# Side-chain substitutions in a minibinder for a glycosyl transferase domain

The target is a glycosyl transferase family 1 domain-containing protein from the Microgenomates group.

Target sequence: MKDNYFLYVGNAYPHKNVQLLIRAAREAHARVIYVGKNDYFYQKLGVVPRTVSDAELTRLYKNADALVFPSLMEGFGLPAIEALRQGCPVIVSDIPVFHELLGESAIYVNPHDSHELARILASEIDKPKKLVKTYSWSKMARETLSIYEACNRVRSGE

Starting binder sequence: SSPGSDGPLTPDELARLKDVWLKAAGSADPELQRAMRRALVAAAEAAEKGEPSAIEFIEFYRENFL

Predicted structure:
Amino acid sequence: MKDNYFLYVGNAYPHKNVQLLIRAAREAHARVIYVGKNDYFYQKLGVVPRTVSDAELTRLYKNADALVFPSLMEGFGLPAIEALRQGCPVIVSDIPVFHELLGESAIYVNPHDSHELARILASEIDKPKKLVKTYSWSKMARETLSIYEACNRVRSGE
Amino acid sequence: SSPGSDGPLTPDELARLKDVWLKAAGSADPELQRAMRRALVAAAEAAEKGEPSAIEFIEFYRENFL
């Protein structure tokens, strides 16, 4: 494991805005480890991501200076949640879904401002506030099924 | 099937849940989106604690959405 790195986890599709991170990291002289499948968009960006085991990913979260997840759009934001659960600081786009998910536990950046991101990457980043929300997996899964099936039934005329 | 909805997810429930993400990840329905986000947060915590259905769901999510 290399010392002093930032972490990105996911594909490099355009809405993930990985180019912003590349520009900010270059400006800040920051090293970034990219984890994901080597898709067309990674190749277009000239970045070779790592494919890693779950155990290695956990270790990467625990040792990173922060996860950076600068998406323009997100439905769910799993990498940010996983990072926080491992005590890894998170730097995310200032968009409504991340505020709902992460509250005061994240550092927010304008996803169109690489200079702001570079300043944050060059700064001292504190340990995150704990994500305090706790949900029962079985209950939330079943609630999701119930809501979807009721919604789908109405949509299909059932 | 688990009466009372407190037991571990059955294989059928997990398969149906995966189907929800494949079909409805882009839904504009805010109630469904909030439920799906909460389920994912719960999955992440449960997977960290070693719960097999949550581990399987998180692996599915990474493969299809990350």

All structures and binding effects described here are computed predictions, not measurements.

## Step 1: Gly4Tyr

What is the expected effect of Gly4Tyr on binding?

Result: Essentially no effect is expected.

Gly4, in the binder's N-terminal loop, has no stable contact with the target. Tyrosine reaches the target's Arg142, but that residue is already held by neighbouring backbone groups, so a ring may add little. The starting design remains the reference, the best design so far, on which each substitution is made.

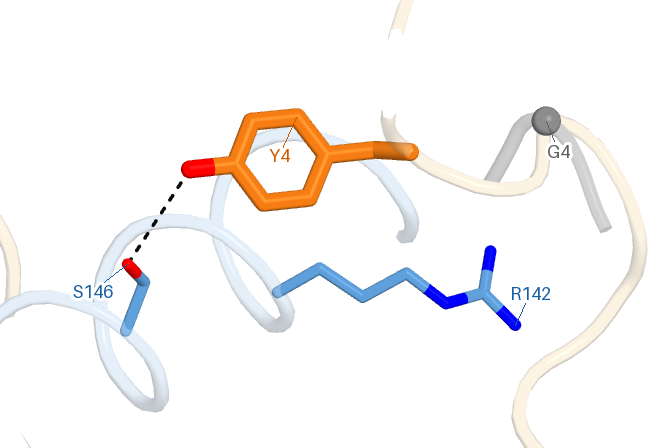
Gly4Tyr near target Arg142 and Ser146, with the old binder overlaid on the new pose; close-ups show the old side chain in gray, the new in orange and target residues in blue. Throughout, dashed lines are the polar contacts of just the one model drawn; the discussion ignores those that don't recur across predictions.

## Step 2: Val41Gln

Does Val41Gln improve binding to the target?

Result: No, it is predicted to be roughly neutral.

Val41, in the binder's second helix, rests against the target's Ile81 and Tyr135. Glutamine keeps both contacts and hydrogen-bonds to the backbone of target Lys133. The new bond may only repay the cost of taking an amide out of water. Valine stays.

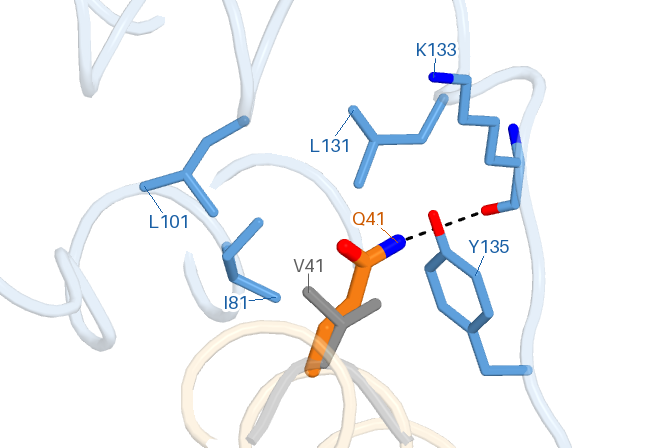
Val41Gln with target Ile81, Leu101, Lys133 and Tyr135.

## Step 3: Glu63Lys

Does Glu63Lys weaken or strengthen the binder's association with the target?

Result: Neither, according to the prediction.

Glu63, in the binder's third helix, forms a salt bridge with the target's Lys37. Lysine reverses the charge and finds no lasting partner. The bridge therefore seems dispensable, as ion pairs exposed to water often are. The reference is unchanged.

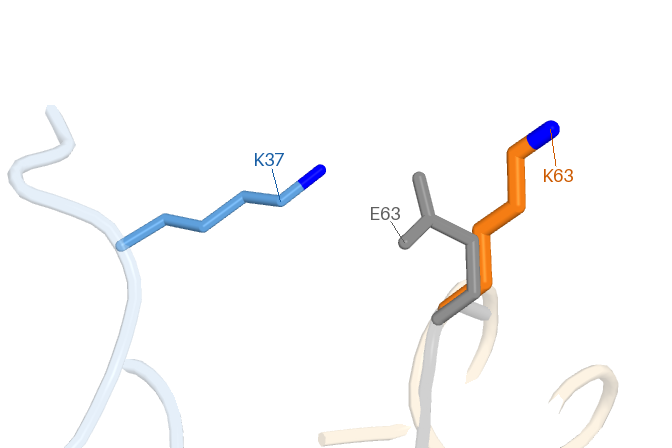
Glu63Lys with target Lys37.

## Step 4: Ala42Trp

How is Ala42Trp expected to affect binding?

Result: It is expected to diminish binding greatly.

Ala42, in the binder's second helix, nestles against the target's Tyr135, Trp137 and Met140. With tryptophan, the binder cannot be placed reliably, so there are no new contacts to interpret. The likely cause is too little room for an indole ring. The substitution is dropped.

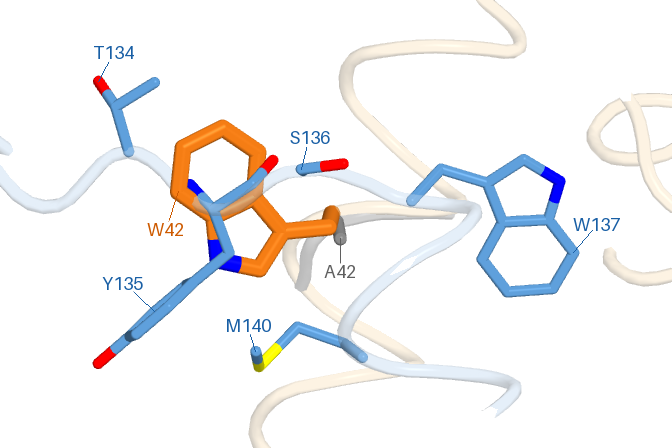
Ala42Trp overlaid on the earlier design's pose, with target Tyr135, Trp137 and Met140.

## Step 5: Leu66Asn

Does Leu66Asn improve binding?

Result: No, predicted binding stays about the same.

Leu66, the binder's last residue, leans on the target's Pro79. Asparagine keeps that contact and adds a backbone hydrogen bond with target Asn11. This chain end appears to accept either a greasy or a polar residue, and leucine is retained.

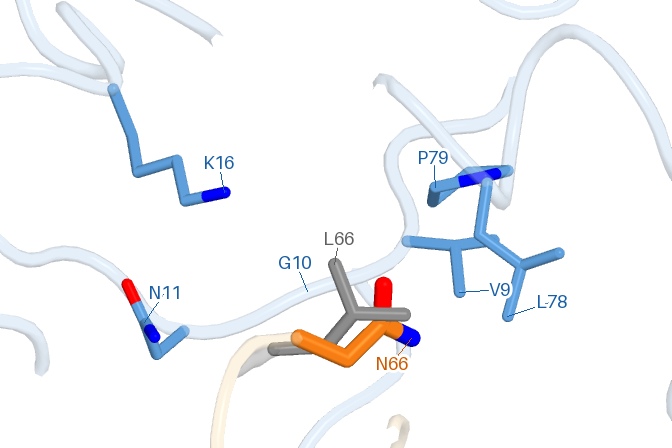
Leu66Asn with target Gly10, Asn11, Leu78 and Pro79.

## Step 6: Glu45Lys

Does Glu45Lys weaken or strengthen the association?

Result: It is predicted to do neither.

Glu45, in the binder's second helix, lies against the target's Arg85 without forming a salt bridge. Lysine lies there too and also reaches target Thr134. Its long, flexible chain may keep the positive tip clear of the arginine. Glutamate stays.

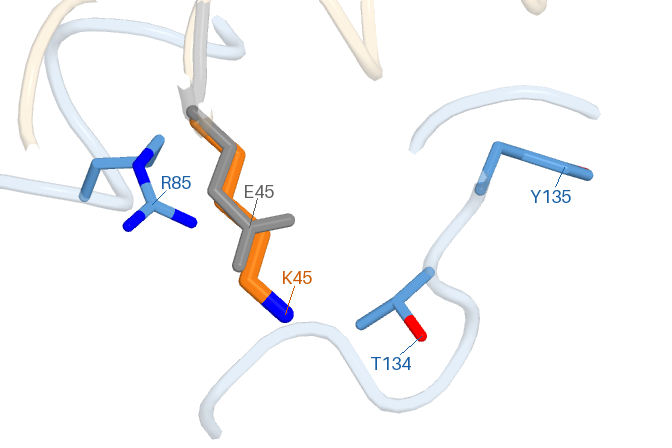
Glu45Lys with target Arg85, Thr134 and Tyr135.

## Step 7: Glu31Arg

What effect should Glu31Arg have on binding?

Result: No appreciable effect is predicted.

Glu31, early in the binder's second helix, touches the target's Ile147, and so does arginine. Either can offer a hydrocarbon stretch to this nonpolar neighbour, which may be why charge matters little. The salt bridge from binder Arg16 to target Glu149 disappears without evident cost. The reference stands.

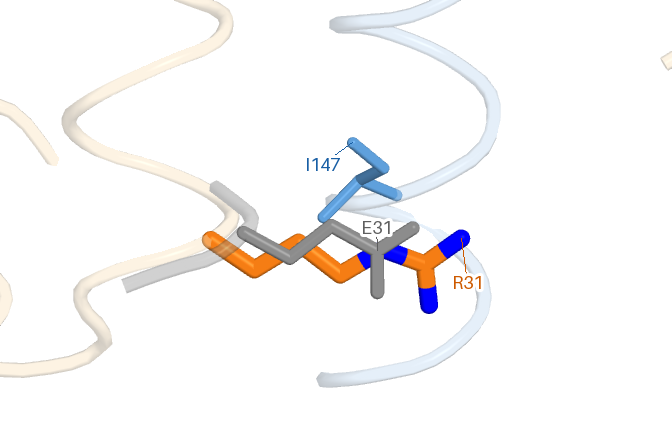
Glu31Arg with target Ile147.

## Step 8: Leu40Ile

Does Leu40Ile improve binding to the target?

Result: Yes, it is predicted to improve binding.

Leu40, in the middle of the binder's second helix, meets Phe76 and Leu78 on a target loop and the helix that follows it. Isoleucine has the same partners and the same size, but branches closer to the backbone. That shape may suit this hydrophobic patch better, though the contacts alone do not establish it. Binder Ser5 also gains a hydrogen bond to target Arg142. The Ile40 design becomes the reference.

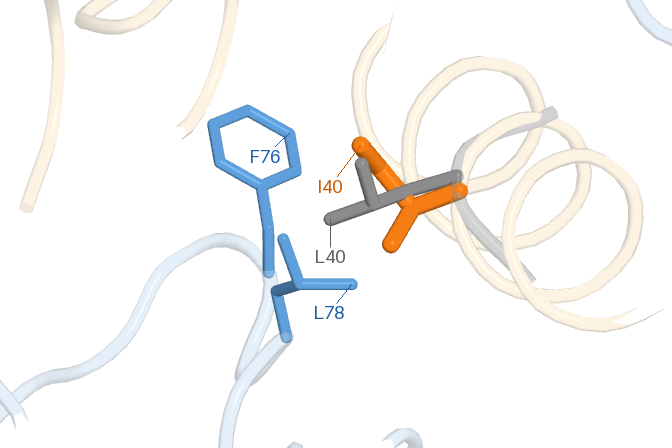
Leu40Ile with target Phe76 and Leu78.

## Step 9: Ile58Ser

Does Ile58Ser weaken or strengthen the association?

Result: It weakens it, by prediction.

From the binder's third helix, Ile58 covers the target's Leu78, the same leucine that binder Ile40 touches. Small, polar serine loses that contact, and Ser5's new hydrogen bond goes too. Fresh contacts elsewhere, including binder Ala44 with target Ile81, do not compensate. Target Leu78 probably needs hydrophobic cover from this side, so Ile58 stays.

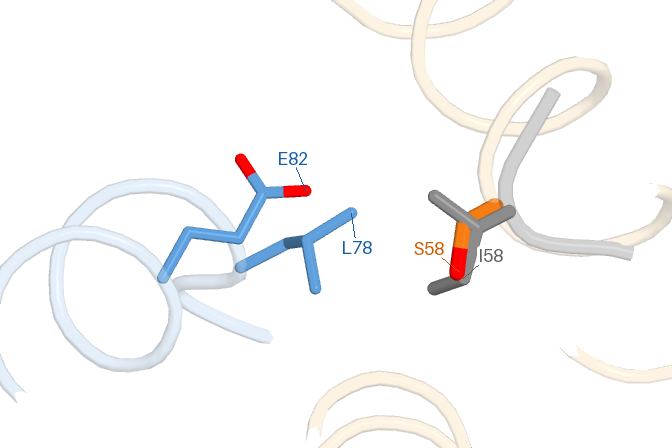
Ile58Ser with target Leu78 and Glu82.

## Step 10: Ala42Gly

What is the expected effect of Ala42Gly?

Result: It is expected to enhance binding.

Without alanine's methyl group, binder position 42 only grazes the target's Tyr135 and Trp137 and no longer meets Met140. Ser5's recently gained hydrogen bond is also lost, so contacts do not explain the improvement.

Together with the tryptophan variant, this suggests a site so tight that even a methyl group hinders the helix from settling. Glycine usually destabilizes helices, but the fit may outweigh that here. Gly42 joins Ile40 in the reference.

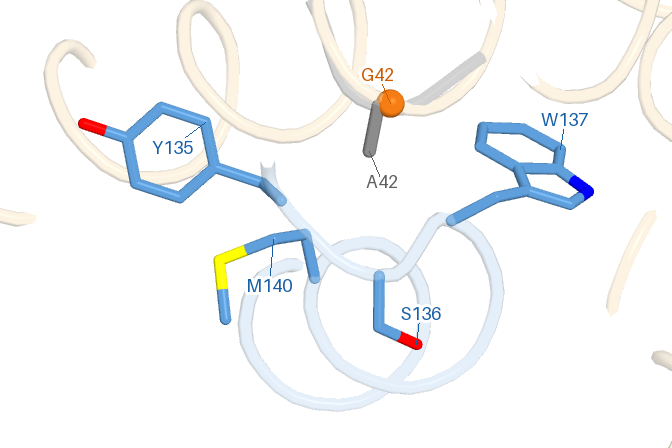
Ala42Gly with target Tyr135, Trp137 and Met140.

## Step 11: Val41Asp

Does Val41Asp improve binding?

Result: No, it makes predicted binding far worse.

Like valine, aspartate sits against the target's Ile81 and Tyr135, but it lacks the hydrogen bond that glutamine made. Nearby, binder Arg37 loses its hydrogen bond to the backbone of target Gly75 and its close packing with Glu100. Since neutral glutamine is tolerated, the likely problem is an unpaired charge in hydrophobic surroundings. Val41 is kept.

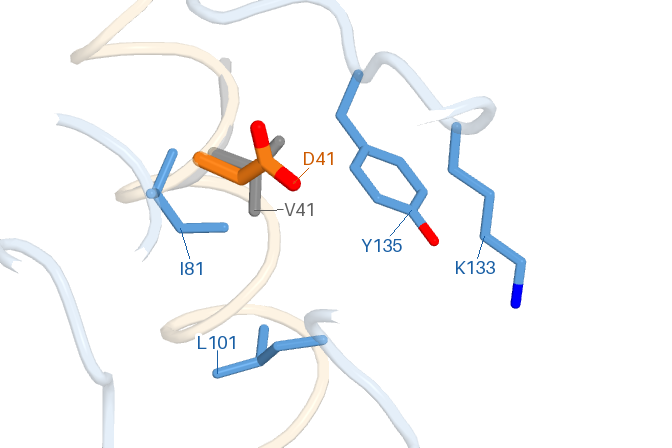
Val41Asp with target Ile81, Leu101, Lys133 and Tyr135.

## Step 12: Arg34Ile

Does Arg34Ile weaken or strengthen the association?

Result: Neither, as modelled.

Arg34, in the binder's second helix, only skims the target's Glu100, and isoleucine does the same. Although the original charges are complementary, the residues seem too loosely engaged for that to matter. Arginine stays.

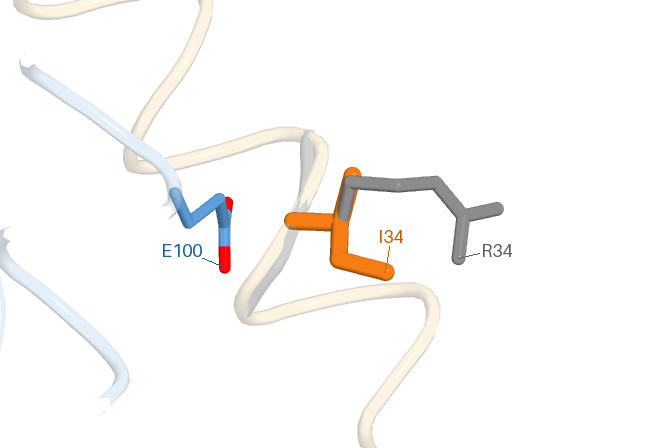
Arg34Ile with target Glu100.

## Step 13: Ala43Val

How is Ala43Val expected to affect binding?

Result: It is expected to enhance binding.

Ala43, in the binder's second helix, touches the target's Trp137. Valine keeps that partner and offers its ring more hydrophobic surface, plausibly filling spare space. Binder Ala39 now reaches Trp137 too, and binder Glu45 forms a salt bridge with target Arg85, while binder Arg37 loses some packing with target Gly75 and Glu100. A small reseating of the helix may thus contribute. Val43 joins Ile40 and Gly42 in the reference.

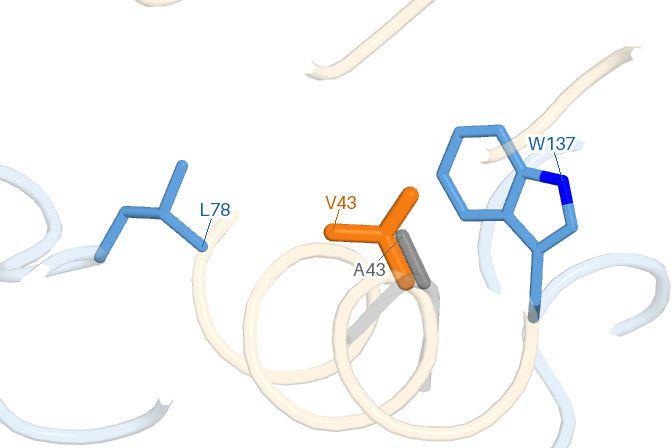
Ala43Val with target Leu78 and Trp137.

## Step 14: Gly7Thr

Does Gly7Thr improve binding to the target?

Result: No, it is roughly neutral in the prediction.

Gly7, in the binder's N-terminal loop, makes a backbone hydrogen bond with the target's Arg142. Threonine preserves it, bonds to the arginine through its side chain, and adds a backbone bond with target Ser138. Water probably competes well for these groups, limiting the gain. Glycine stays.

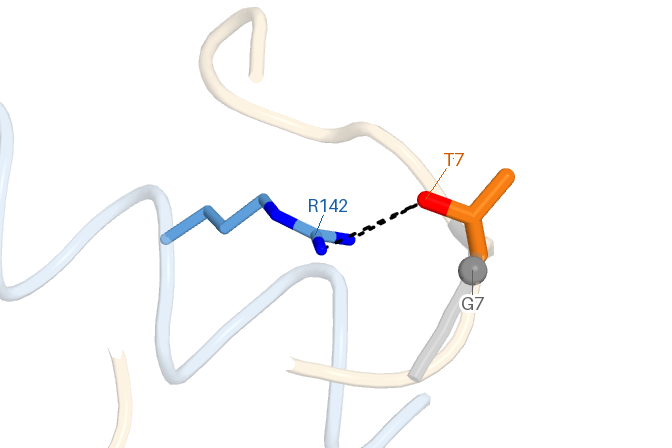
Gly7Thr with target Arg142.

## Step 15: Val41Ile

Does Val41Ile weaken or strengthen the association?

Result: It is predicted to do neither.

Isoleucine keeps valine's contacts with the target's Ile81 and Tyr135 and extends to Leu101. Binder position 41 thus seems to have room for somewhat larger uncharged residues without rewarding them. The reference keeps valine.

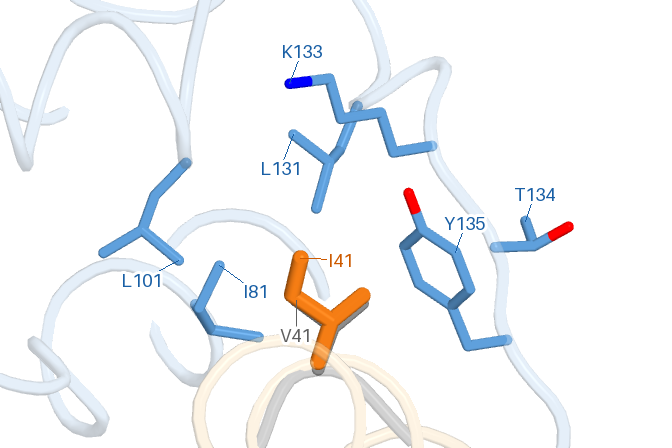
Val41Ile with target Ile81, Leu101 and Tyr135.

## Step 16: Glu51Leu

What effect should Glu51Leu have on binding?

Result: Little or none is expected.

Glu51, in the loop between the binder's second and third helices, just brushes the target's Trp137. Leucine engages it no more closely, so the position is probably too peripheral to exploit the ring. The substitution is not kept.

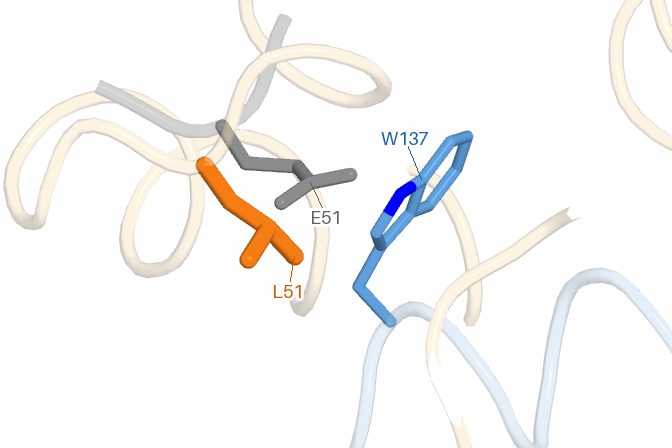
Glu51Leu with target Trp137.

## Step 17: Ser1Thr

Does Ser1Thr improve binding?

Result: No, predicted binding hardly changes.

The binder's first residue has no persistent target contact as serine, and only a glancing one with the target's Arg142 as threonine. An extra methyl group on a presumably mobile chain end has little to offer. Serine remains.

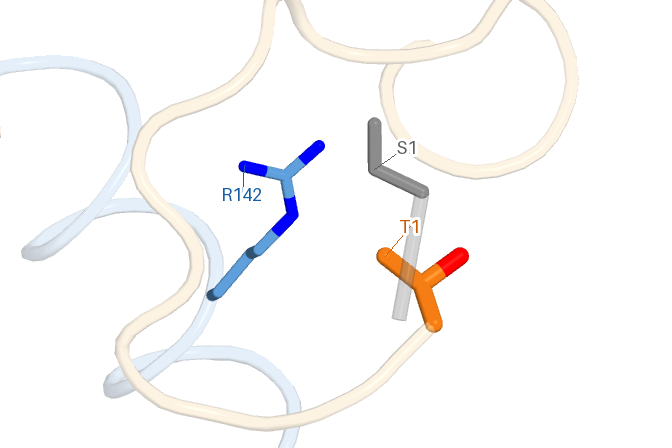
Ser1Thr near target Arg142, with the old binder overlaid on the new pose.

## Step 18: Gly7Ser

Does Gly7Ser weaken or strengthen the association?

Result: Neither, the prediction suggests.

Serine retains glycine's backbone hydrogen bond with the target's Arg142 and adds one from its side chain. As with threonine, a hydroxyl at binder position 7 appears to be tolerated but unnecessary. The reference is unchanged.

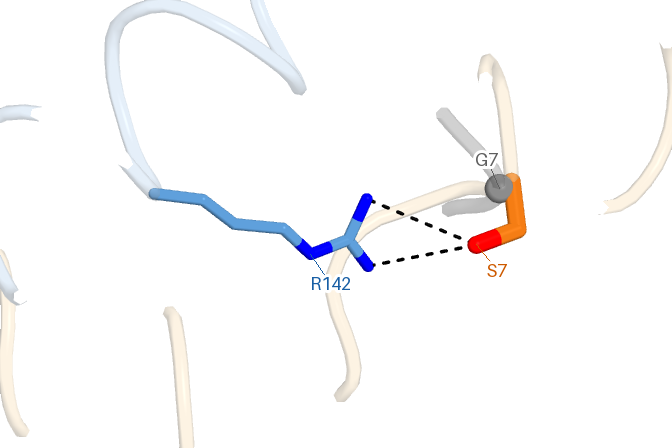
Gly7Ser with target Arg142.

## Step 19: Ile40Tyr

What is the expected effect of Ile40Tyr on binding?

Result: It is expected to diminish binding greatly.

Tyrosine keeps isoleucine's contacts with the target's Phe76 and Leu78, reaches Gly77 and hydrogen-bonds to the Leu78 backbone. However, binder Arg37 loses its bond to the backbone of target Gly75, and binder Ile58 loses contact with target Leu78. The large ring probably pushes its neighbours out of place in a space that leucine and isoleucine can fit. Ile40 stays.

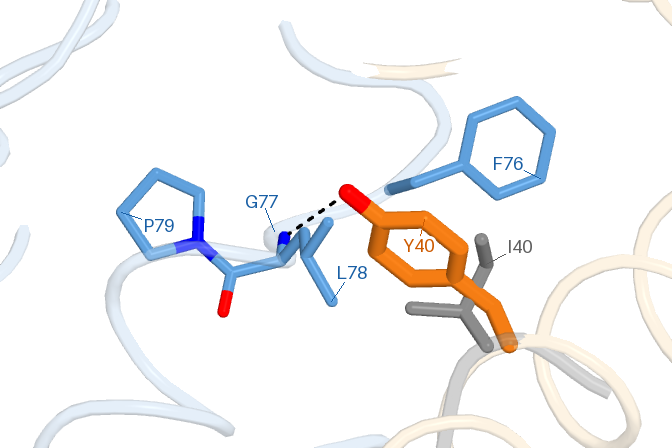
Ile40Tyr with target Phe76, Gly77, Leu78 and Pro79.

## The resulting design

The best design is the reference from step 13, carrying Leu40Ile, Ala42Gly and Ala43Val. It is predicted to bind far better than the starting design, and its interface is modelled with confidence.

Final binder sequence: SSPGSDGPLTPDELARLKDVWLKAAGSADPELQRAMRRAIVGVAEAAEKGEPSAIEFIEFYRENFL

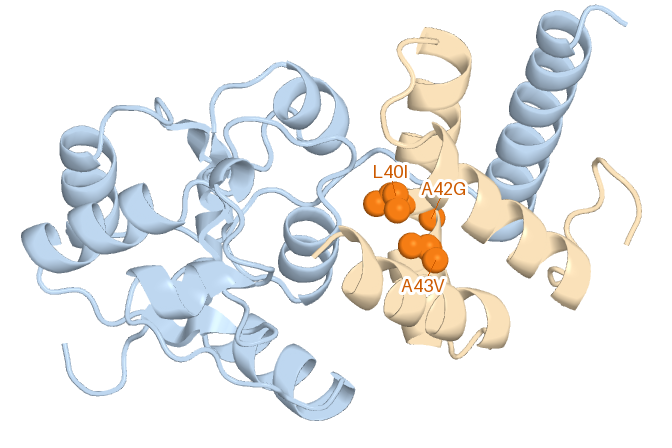
The final complex, with the target in pale blue, the binder in pale orange and the side chains that differ from the start as orange spheres.

## What this target wants from a binder

The predictions favor a close hydrophobic fit along the binder's second helix. Position 40 does best with isoleucine against the target's Phe76 and Leu78, supported by a nonpolar residue such as Ile58. Position 41 suits an uncharged side chain beside target Ile81 and Tyr135. Around target Trp137, the favored pairing is glycine at binder position 42 and valine at 43.

Other modelled contacts are untested but look worth preserving. Binder Leu9, Leu17 and Phe57 also surround target Trp137, while binder Trp21, Met36 and Tyr61 meet target Phe76. Binder Arg37 pairs with target Glu100 and bonds to the Gly75 backbone, a bond lost in both the Asp41 and Tyr40 variants.

The predictions argue against bulky rings at binder positions 40 and 42, aspartate at 41 and a small polar residue at 58. They are largely indifferent to the tested charge reversals at 31, 45 and 63, and to extra hydrogen bonds near the chain ends. What they favor is side chains of the right size and shape at the centre of the interface, even when that means fewer contacts.